A nanobody against a SnoaL-like protein

How does a binder cover a patch of leucines without neglecting the charged groups around it? Nonpolar side chains can shield such a patch from water, but they have to fit, and any polar atom buried with them needs a partner. This is the problem posed by a site on a SnoaL-like protein from Actinomycetes, where helices, strands and loops bring leucines and glycines together with arginines and acidic residues. All structures and binding changes here are computed, and none is measured in the lab.

The target sequence is: MNCLHRLMVSHHDHLADWLSEGKPGSFQAFLDAHDPDFSLVTVPGELLDLAALRSGLSRGGGSRPGLRIRISDMTHLIPGVCQFREQHEVDNRVVDMRIVTAVVRDGRVLGLQETARPVAED

The starting nanobody is: EVQLVESGGGLVQAGGSLGLSCSASGLSFSDYANGWYRQAPGKQREFVARISRGGSTKYADTVKGRFTISRDNAKNTVYLQMNSLKPEDTAVYYCSSDFLNIVEYWGQGTLVTVSS

Modelled complex:
Amino acid sequence: MNCLHRLMVSHHDHLADWLSEGKPGSFQAFLDAHDPDFSLVTVPGELLDLAALRSGLSRGGGSRPGLRIRISDMTHLIPGVCQFREQHEVDNRVVDMRIVTAVVRDGRVLGLQETARPVAED
Amino acid sequence: EVQLVESGGGLVQAGGSLGLSCSASGLSFSDYANGWYRQAPGKQREFVARISRGGSTKYADTVKGRFTISRDNAKNTVYLQMNSLKPEDTAVYYCSSDFLNIVEYWGQGTLVTVSS
């Protein structure tokens, strides 16, 4: 595994730890992994900066008991740019799936663009 | 503690109108997407309307043209105006807030009964 894969896994593990258990420091570690110029294109097509991300997630500690986030199928497009599957599970049941393009600069997440995949109902 | 509280439910005749509101404590609706869902007895909860953090709206096909979602960020309140009500609109209506479809809050619901 390379640095980009480890960064994406760590980034999402910190978020999942915050949301599932409210672990001390996990939210801060998640926030610290972002470039100051970070932007996110959400599934519905909204642009968020880091301040908006912090504000929206700051009340969410412990709100998703049993949540895990699994990263898989990573493709490296060019240096600092990858695509992967992001799967959300609660108690081993898949509740959300996304395809994500990530841009990394200087070891920090500069950009994310997310699209949703329908969760299989079968 | 985050709490969402719906109000405005009641009994209304078919063809009538009813306005629902949802107030929040413990979070700012301006940071969130907000929505209304409904659940009739014995049925699955279904999407009704959503307003994004940026103010864009989306509606279920079954309510388009009859229902309007709006939000007043200064009052920390989201509204659902329901016009031309039908008996099939009878349900418990739930207010929701979400961020990135990963942080979610729900109200306790308010009953709307549409009589023929």

Numbering is sequential along each chain and follows no antibody scheme. Each mutant is made from the best design so far and compared with it.

1. The binder's Gly26, in CDR1, makes a backbone hydrogen bond to the target's Arg59. Its Ile102, in CDR3, lies against the target's Leu19, Leu67 and His88 and bonds through its backbone to Arg64. How does G26I/I102P change affinity? It probably lowers it sharply, and no reliable complex emerges. Isoleucine restricts a backbone that glycine leaves flexible, and proline removes a backbone NH, so either edit could be responsible.

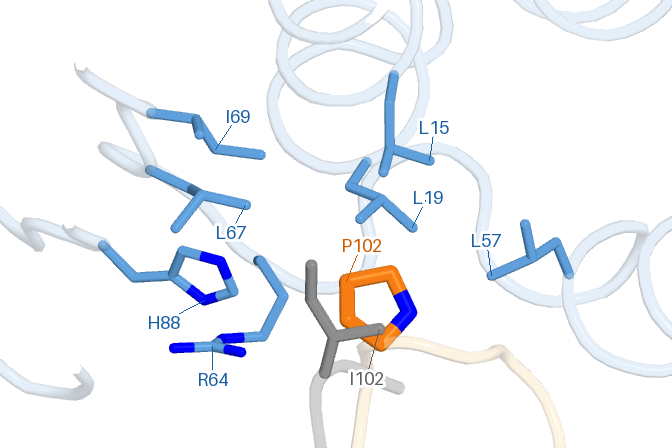
I102P laid onto the earlier pose near the target's Leu19, Arg64, Leu67 and His88, with the old side chain gray, the new one orange and target residues blue. Dashes in these pictures mark polar contacts in a single prediction; only those that persist from model to model count as bonds in the text.

2. The binder's Ala33, in CDR1, has no lasting contact with the target. What does A33T do to binding? It is predicted to strengthen it, and this mutant becomes the best design so far. Threonine makes no steady contact either, so the contacts do not explain the gain.

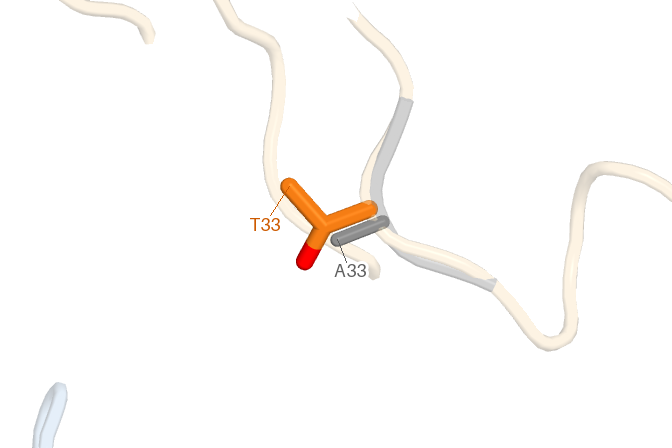
A33T, with no target residue close enough to draw.

3. Tyr105, in the binder's CDR3, hydrogen-bonds to the backbone of the target's Arg59. Does Y105R raise, lower or preserve binding? The prediction is that it preserves it, and the edit is not kept. Arginine makes the same bond, while the binder's Tyr32 gains contact with the target's Gly56. The aromatic ring appears dispensable here.

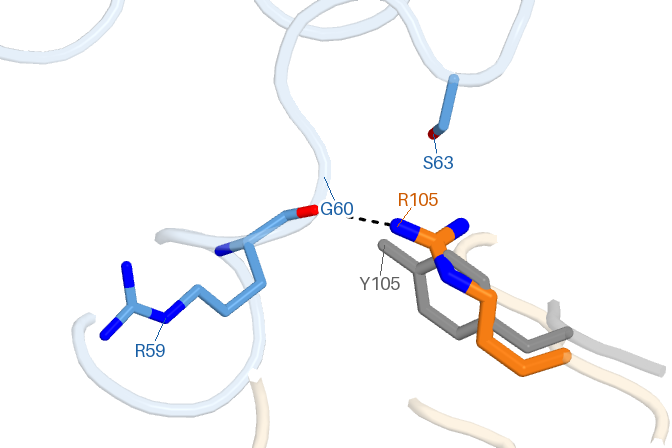
Y105R beside the target's Arg59, Gly60 and Ser63.

4. Phe99, in the binder's CDR3, rests on the target's Leu48, Leu53, Gly56 and Leu57. How does F99Y change affinity? It probably lowers it a great deal, leaving no dependable pose. Tyrosine adds only a hydroxyl, but among leucines that group would plausibly lose its water without finding another partner.

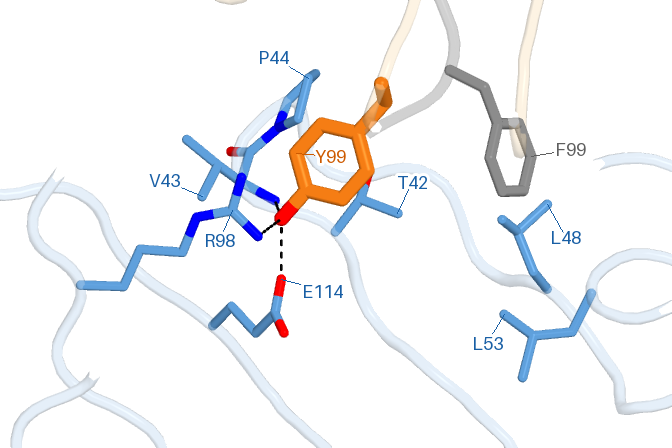
F99Y with the target's Thr42, Leu48, Leu53 and Arg98.

5. Return to the binder's Ile102, against the target's Leu19, Leu67 and His88. What does I102L do to binding? It strengthens predicted binding and is carried forward. Leucine trades Leu67 for Leu57, keeping the other contacts and the backbone bond to Arg64. The binder's Asn101 also gains a backbone bond to Arg64, and its Val103 reaches Leu57. Moving the side chain's branch one carbon outward seems to let this stretch of CDR3 settle more closely.

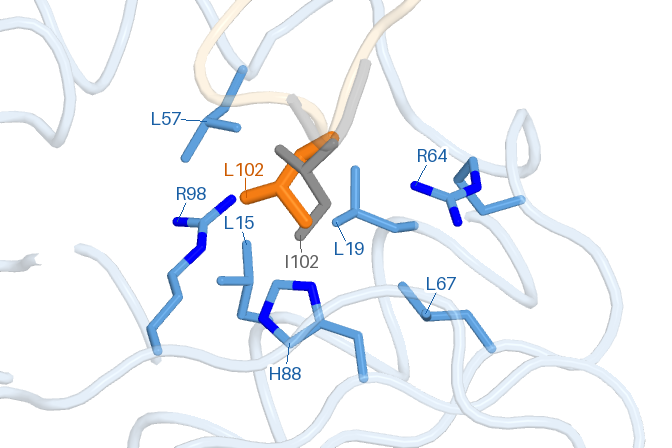
I102L among the target's Leu19, Leu57, Arg64, Leu67 and His88.

6. Gly54, in the binder's CDR2, makes a backbone hydrogen bond to the target's Glu46. Does G54R raise, lower or preserve binding? It is expected to preserve it, and glycine stays. Despite their opposite charges, the arginine only grazes Glu46, and the backbone bond is no longer seen. A nearby charge does not guarantee a salt bridge.

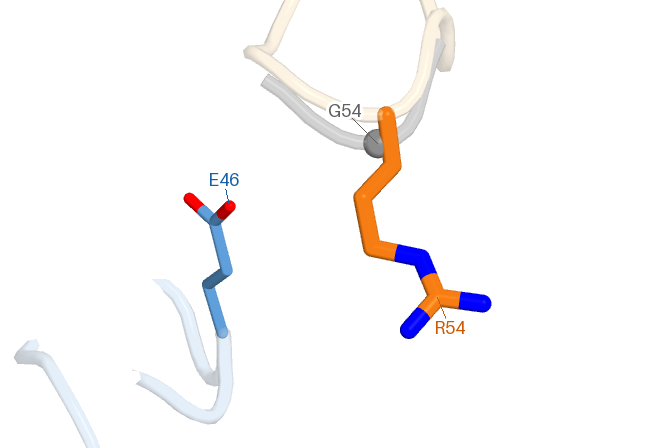
G54R near the target's Glu46.

7. Val103, in the binder's CDR3, sits against the target's Leu57 and Gly60. How does V103Y change affinity? It probably lowers it steeply. Tyrosine bonds to the backbone of the target's Gly56 and spreads over Arg59, Gly60, Ser63 and Arg64, but leaves Leu57. Elsewhere, the binder's Tyr32 loses its bond to Gly56, its Leu100 leaves the target's Leu40, and its Asn101 loses the bond to Arg64. The large ring seems to win its contacts by displacing its neighbors.

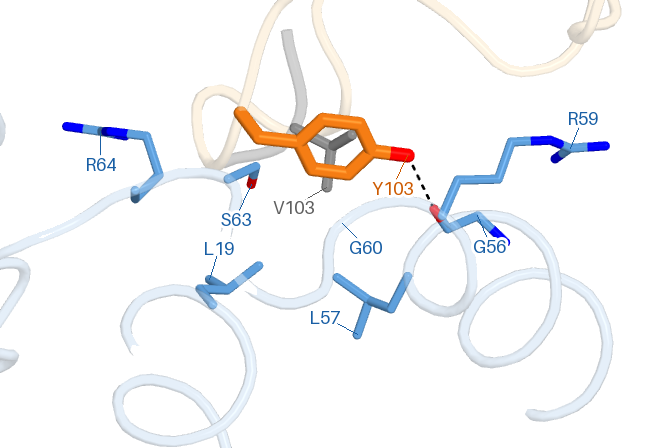
V103Y with the target's Gly56, Leu57, Arg59, Gly60, Ser63 and Arg64.

8. In CDR3, the binder's Leu100 touches the target's Leu40 and Thr42 and bonds through its backbone to Arg98, while its Leu102 meets Leu19, Leu57 and His88. What does L100F/L102F do to binding? It greatly weakens it in the prediction. Phe100 gives up Leu40 and lies along Thr42, Pro44, Glu46 and Leu48, and Phe102 adds Leu15 and Arg98. Both keep their backbone bonds. The rings may be too bulky to sit well, though we cannot say which costs more.

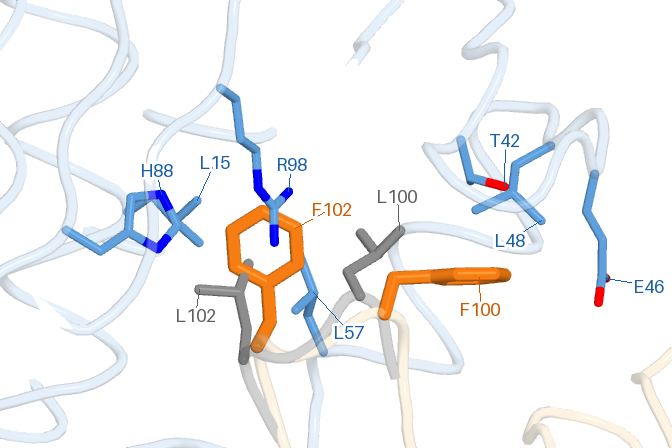
L100F/L102F with the target's Leu15, Thr42, Glu46, Leu48, Leu57, His88 and Arg98.

9. The binder's Gly54 bonds to the target's Glu46, and its Phe99 covers the patch around Leu53. Does G54R/F99S raise, lower or preserve binding? It is predicted to lower it severely, with no convincing complex. Since G54R alone makes little difference, suspicion falls on serine, which is small and polar and would leave the leucines uncovered.

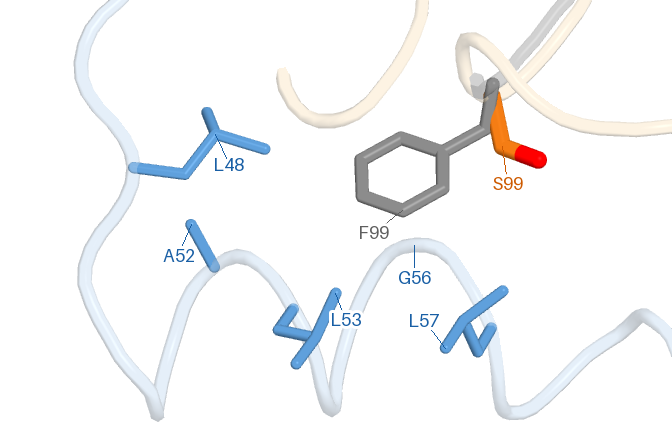
F99S laid onto the earlier pose by the target's Leu48, Leu53, Gly56 and Leu57.

10. The binder's Tyr32, in CDR1, leans on the target's Gly56 and bonds to its backbone, while its Tyr105 bonds to the backbone of Arg59. How does Y32L/Y105D change affinity? It probably lowers it. Leu32 merely brushes Arg59, and Asp105 forms a salt bridge with that arginine. The binder's Leu27 and Val103 also reach Arg59, and its Arg53 bonds to the backbone of the target's Leu47, but its Gly26 lets go of Arg59. The new contacts apparently fail to repay the lost hydrogen bonds, though neither edit is tested alone.

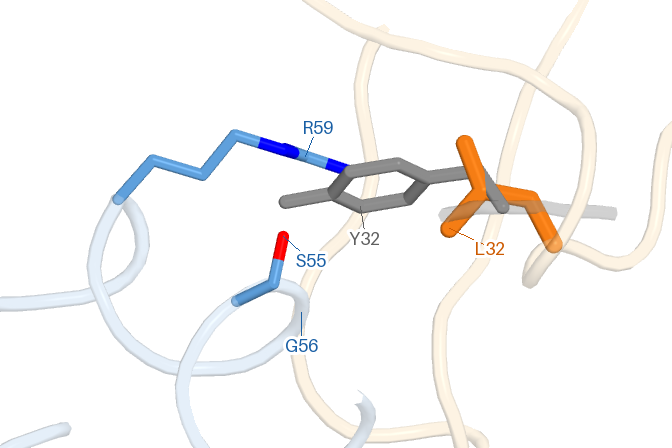
Y32L near the target's Ser55, Gly56 and Arg59.

11. With leucine now at binder position 102, Phe99 still rests on the target's Leu48, Leu53, Gly56 and Leu57. What does F99Y do to binding in this setting? Computed binding again weakens drastically, and no trustworthy pose is found. The change nearby evidently does nothing to accommodate the hydroxyl.

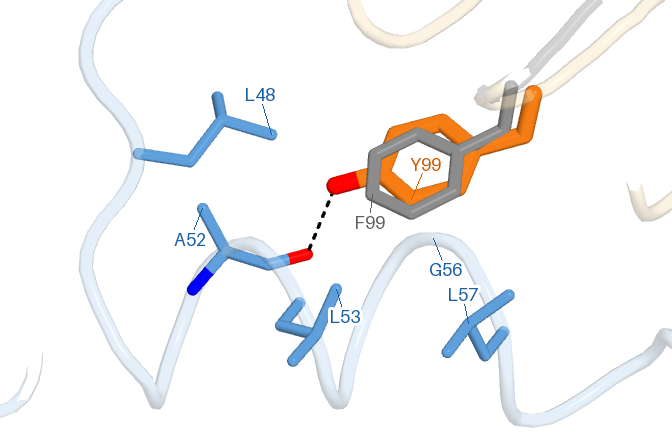
F99Y with the target's Leu48, Ala52, Leu53, Gly56 and Leu57.

12. The binder's Asp98, in CDR3, makes no steady contact, and its Leu102 touches the target's Leu19, Leu57 and His88. Does D98N/L102I raise, lower or preserve binding? It is expected to lower it. Asn98 stays out of contact, while Ile102 swaps Leu57 for Leu67. The binder's Asn101 loses its bond to Arg64, and its Val103 loses Leu57. This reverses the changes seen with I102L, making isoleucine the likelier cause.

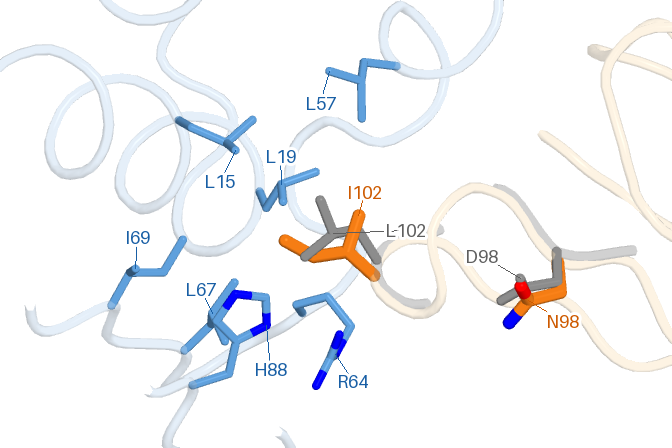
D98N/L102I, with the target's Leu19, Leu57, Arg64, Leu67 and His88 drawn.

13. The binder's Asp31, in CDR1, now just skims the target's Ser55, and its Val103 lies on Leu57 and Gly60. How does D31Y/V103K change affinity? It probably lowers it heavily, and no credible pose remains. Lysine would put a long, charged chain on a nonpolar spot near the target's arginines. Like the V103Y result, this suggests a position with little spare room, although Tyr31 may contribute.

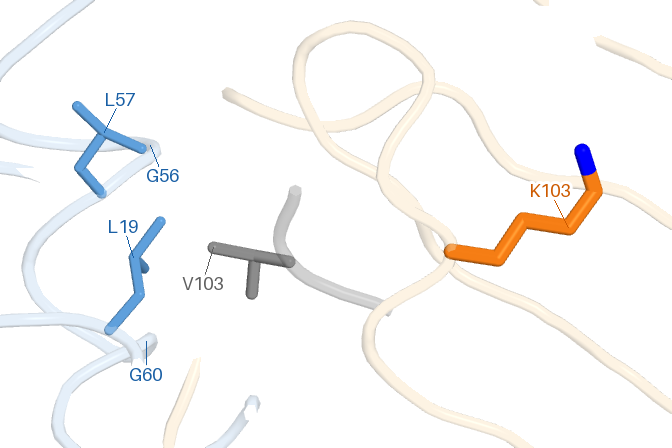
V103K laid onto the earlier pose by the target's Leu19, Gly56, Leu57 and Gly60.

14. Besides its nonpolar contacts, the binder's Leu102 makes a backbone bond to the target's Arg64. What does L102P do to binding? It is predicted to weaken it greatly, with no well-defined complex. Proline has less reach, lacks an NH and constrains the loop, any of which could matter. Its effect alone suggests that it could also account for the G26I/I102P result.

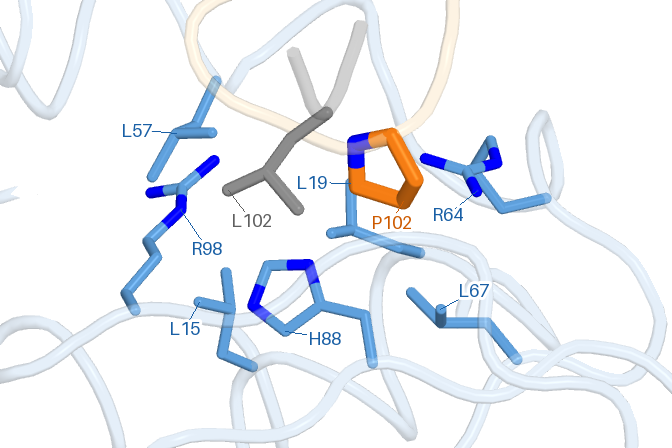
L102P laid onto the earlier pose among the target's Leu19, Leu57, Arg64 and His88.

15. The binder's Phe99 covers the target's leucine patch, and its Tyr105 bonds to the backbone of Arg59. Does F99V/Y105Q raise, lower or preserve binding? Modelled binding falls sharply, and the placement becomes uncertain. Position 105 has already tolerated arginine, so the likelier cause is valine, which is nonpolar but much shorter than phenylalanine. The pair does not prove this.

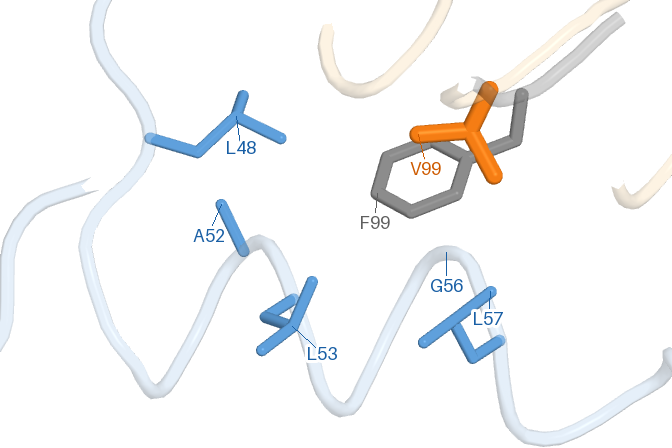
F99V with the target's Leu48, Leu53, Gly56 and Leu57.

16. Arg53, in the binder's CDR2, lies against the target's Glu46 and Leu48, making both a salt bridge and a backbone bond with Glu46. How does R53H change affinity? It probably lowers it. Histidine keeps the packing and the backbone bond but loses the salt bridge, and the binder's Leu102 slips off the target's His88. Shorter and mostly uncharged, histidine seems a poor substitute beside this glutamate.

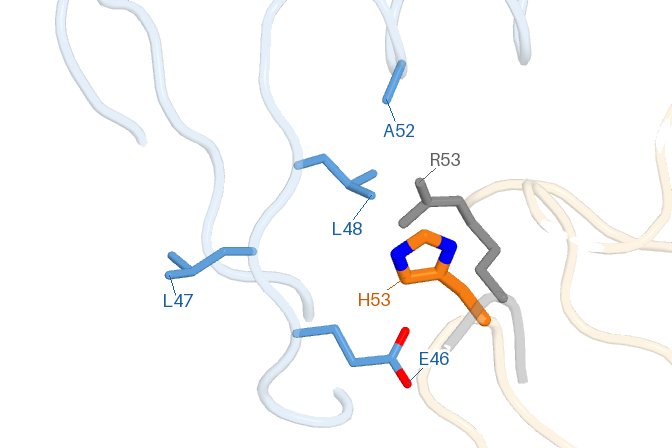
R53H near the target's Glu46, Leu47, Leu48 and Ala52.

17. Neither the binder's Phe29, in CDR1, nor its Asp98 touches the target consistently. What does F29S/D98N do to binding? It strengthens predicted binding, and both edits join the best design so far. Neither new residue makes a steady contact, and the binder's Asn101 even loses a hydrogen bond to the target's Asp96. The contacts leave the gain unexplained, and neither edit can take the credit alone.

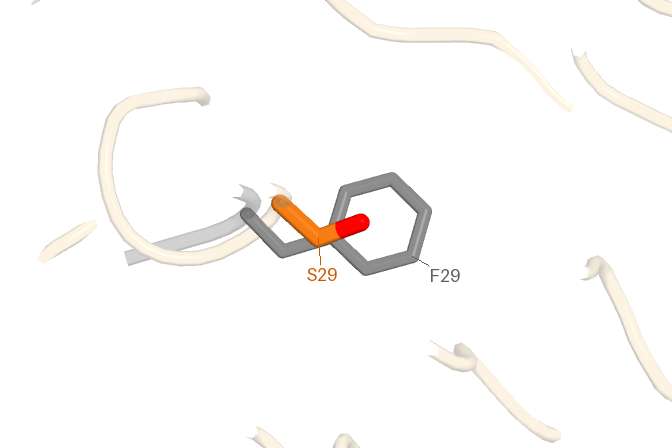
F29S, with no target residue within drawing range.

18. The binder's Phe99 still spans the target's Leu48, Leu53, Gly56 and Leu57. Does F99I raise, lower or preserve binding? It is predicted to lower it substantially. Isoleucine holds Leu48 and Gly56 but misses Leu53 and Leu57. The binder gains contacts elsewhere, from its Val2 to Arg59, its Asp31 to Ser55 and its Arg53 backbone to Glu46, without making up the loss. Nonpolar character alone seems insufficient without the ring's reach.

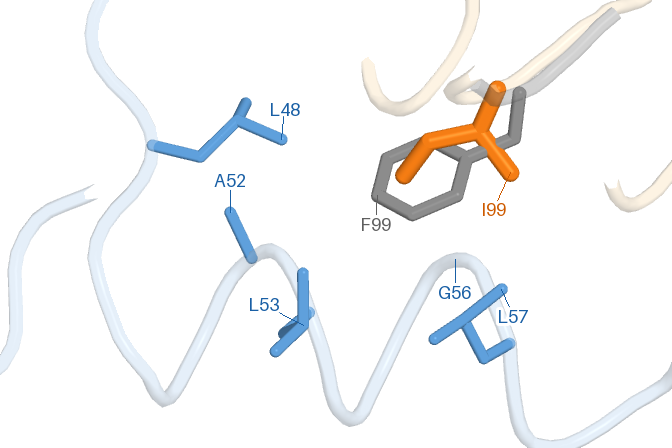
F99I with the target's Leu48, Leu53, Gly56 and Leu57.

19. The binder's Gly54 now has only a glancing contact with the target's Glu46. How does G54D change affinity? It probably leaves it about the same, and the edit is not adopted. Aspartate hardly meets Glu46 either. With both charges tolerated, this side chain likely points mostly into solvent.

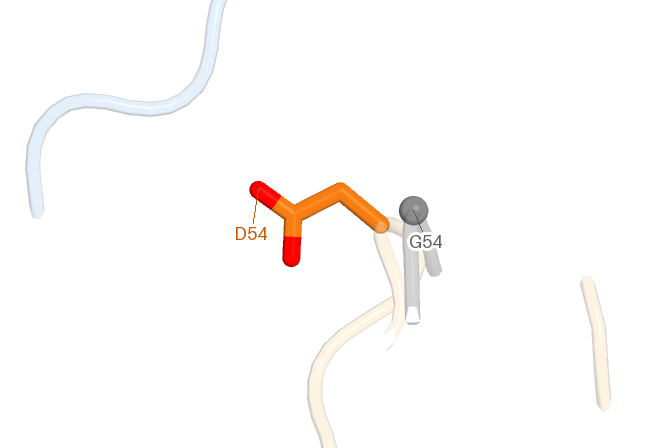
G54D, with no target residue near enough to show.

The best design overall carries F29S/A33T/D98N/I102L. Its predicted binding is far better than that of the starting nanobody, and confidence in its interface is moderate.

Its sequence is: EVQLVESGGGLVQAGGSLGLSCSASGLSSSDYTNGWYRQAPGKQREFVARISRGGSTKYADTVKGRFTISRDNAKNTVYLQMNSLKPEDTAVYYCSSNFLNLVEYWGQGTLVTVSS

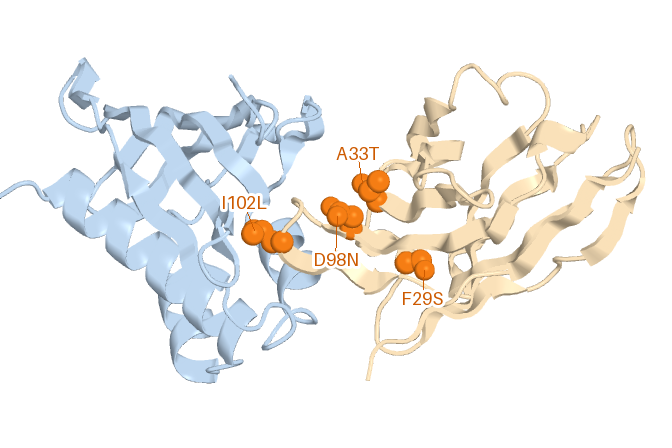
The final complex, with the target pale blue, the binder pale orange and the side chains that differ from the start as orange spheres.

So what does this target want? The predictions favor a closely fitted, nonpolar CDR3. The binder needs phenylalanine at 99 to span the target's Leu48, Leu53, Gly56 and Leu57. Leucine is preferred to isoleucine at 102, against Leu19, Leu57 and His88, and compact valine suits 103, against Leu57 and Gly60. Leucine at 100 covers Leu40, Thr42 and Leu48, though it is changed only as part of a pair. The backbone of binder residues 100 to 102 bonds to the target's Arg98 and Arg64.

At the rim, the predictions favor arginine at binder position 53, paired with the target's Glu46. The binder's Tyr32 bonds to the backbone of Gly56, and position 105 reaches the backbone of Arg59 with either tyrosine or arginine. Position 54 accepts either charge. Thr33 and the Ser29/Asn98 pair are favored without any steady contact.

The models argue against a hydroxyl or a smaller side chain at 99, proline at 102, a bulky residue at 103, and phenylalanines at 100 and 102 together. On this surface, added contacts are not expected to help when they come at the cost of the fit against the leucines.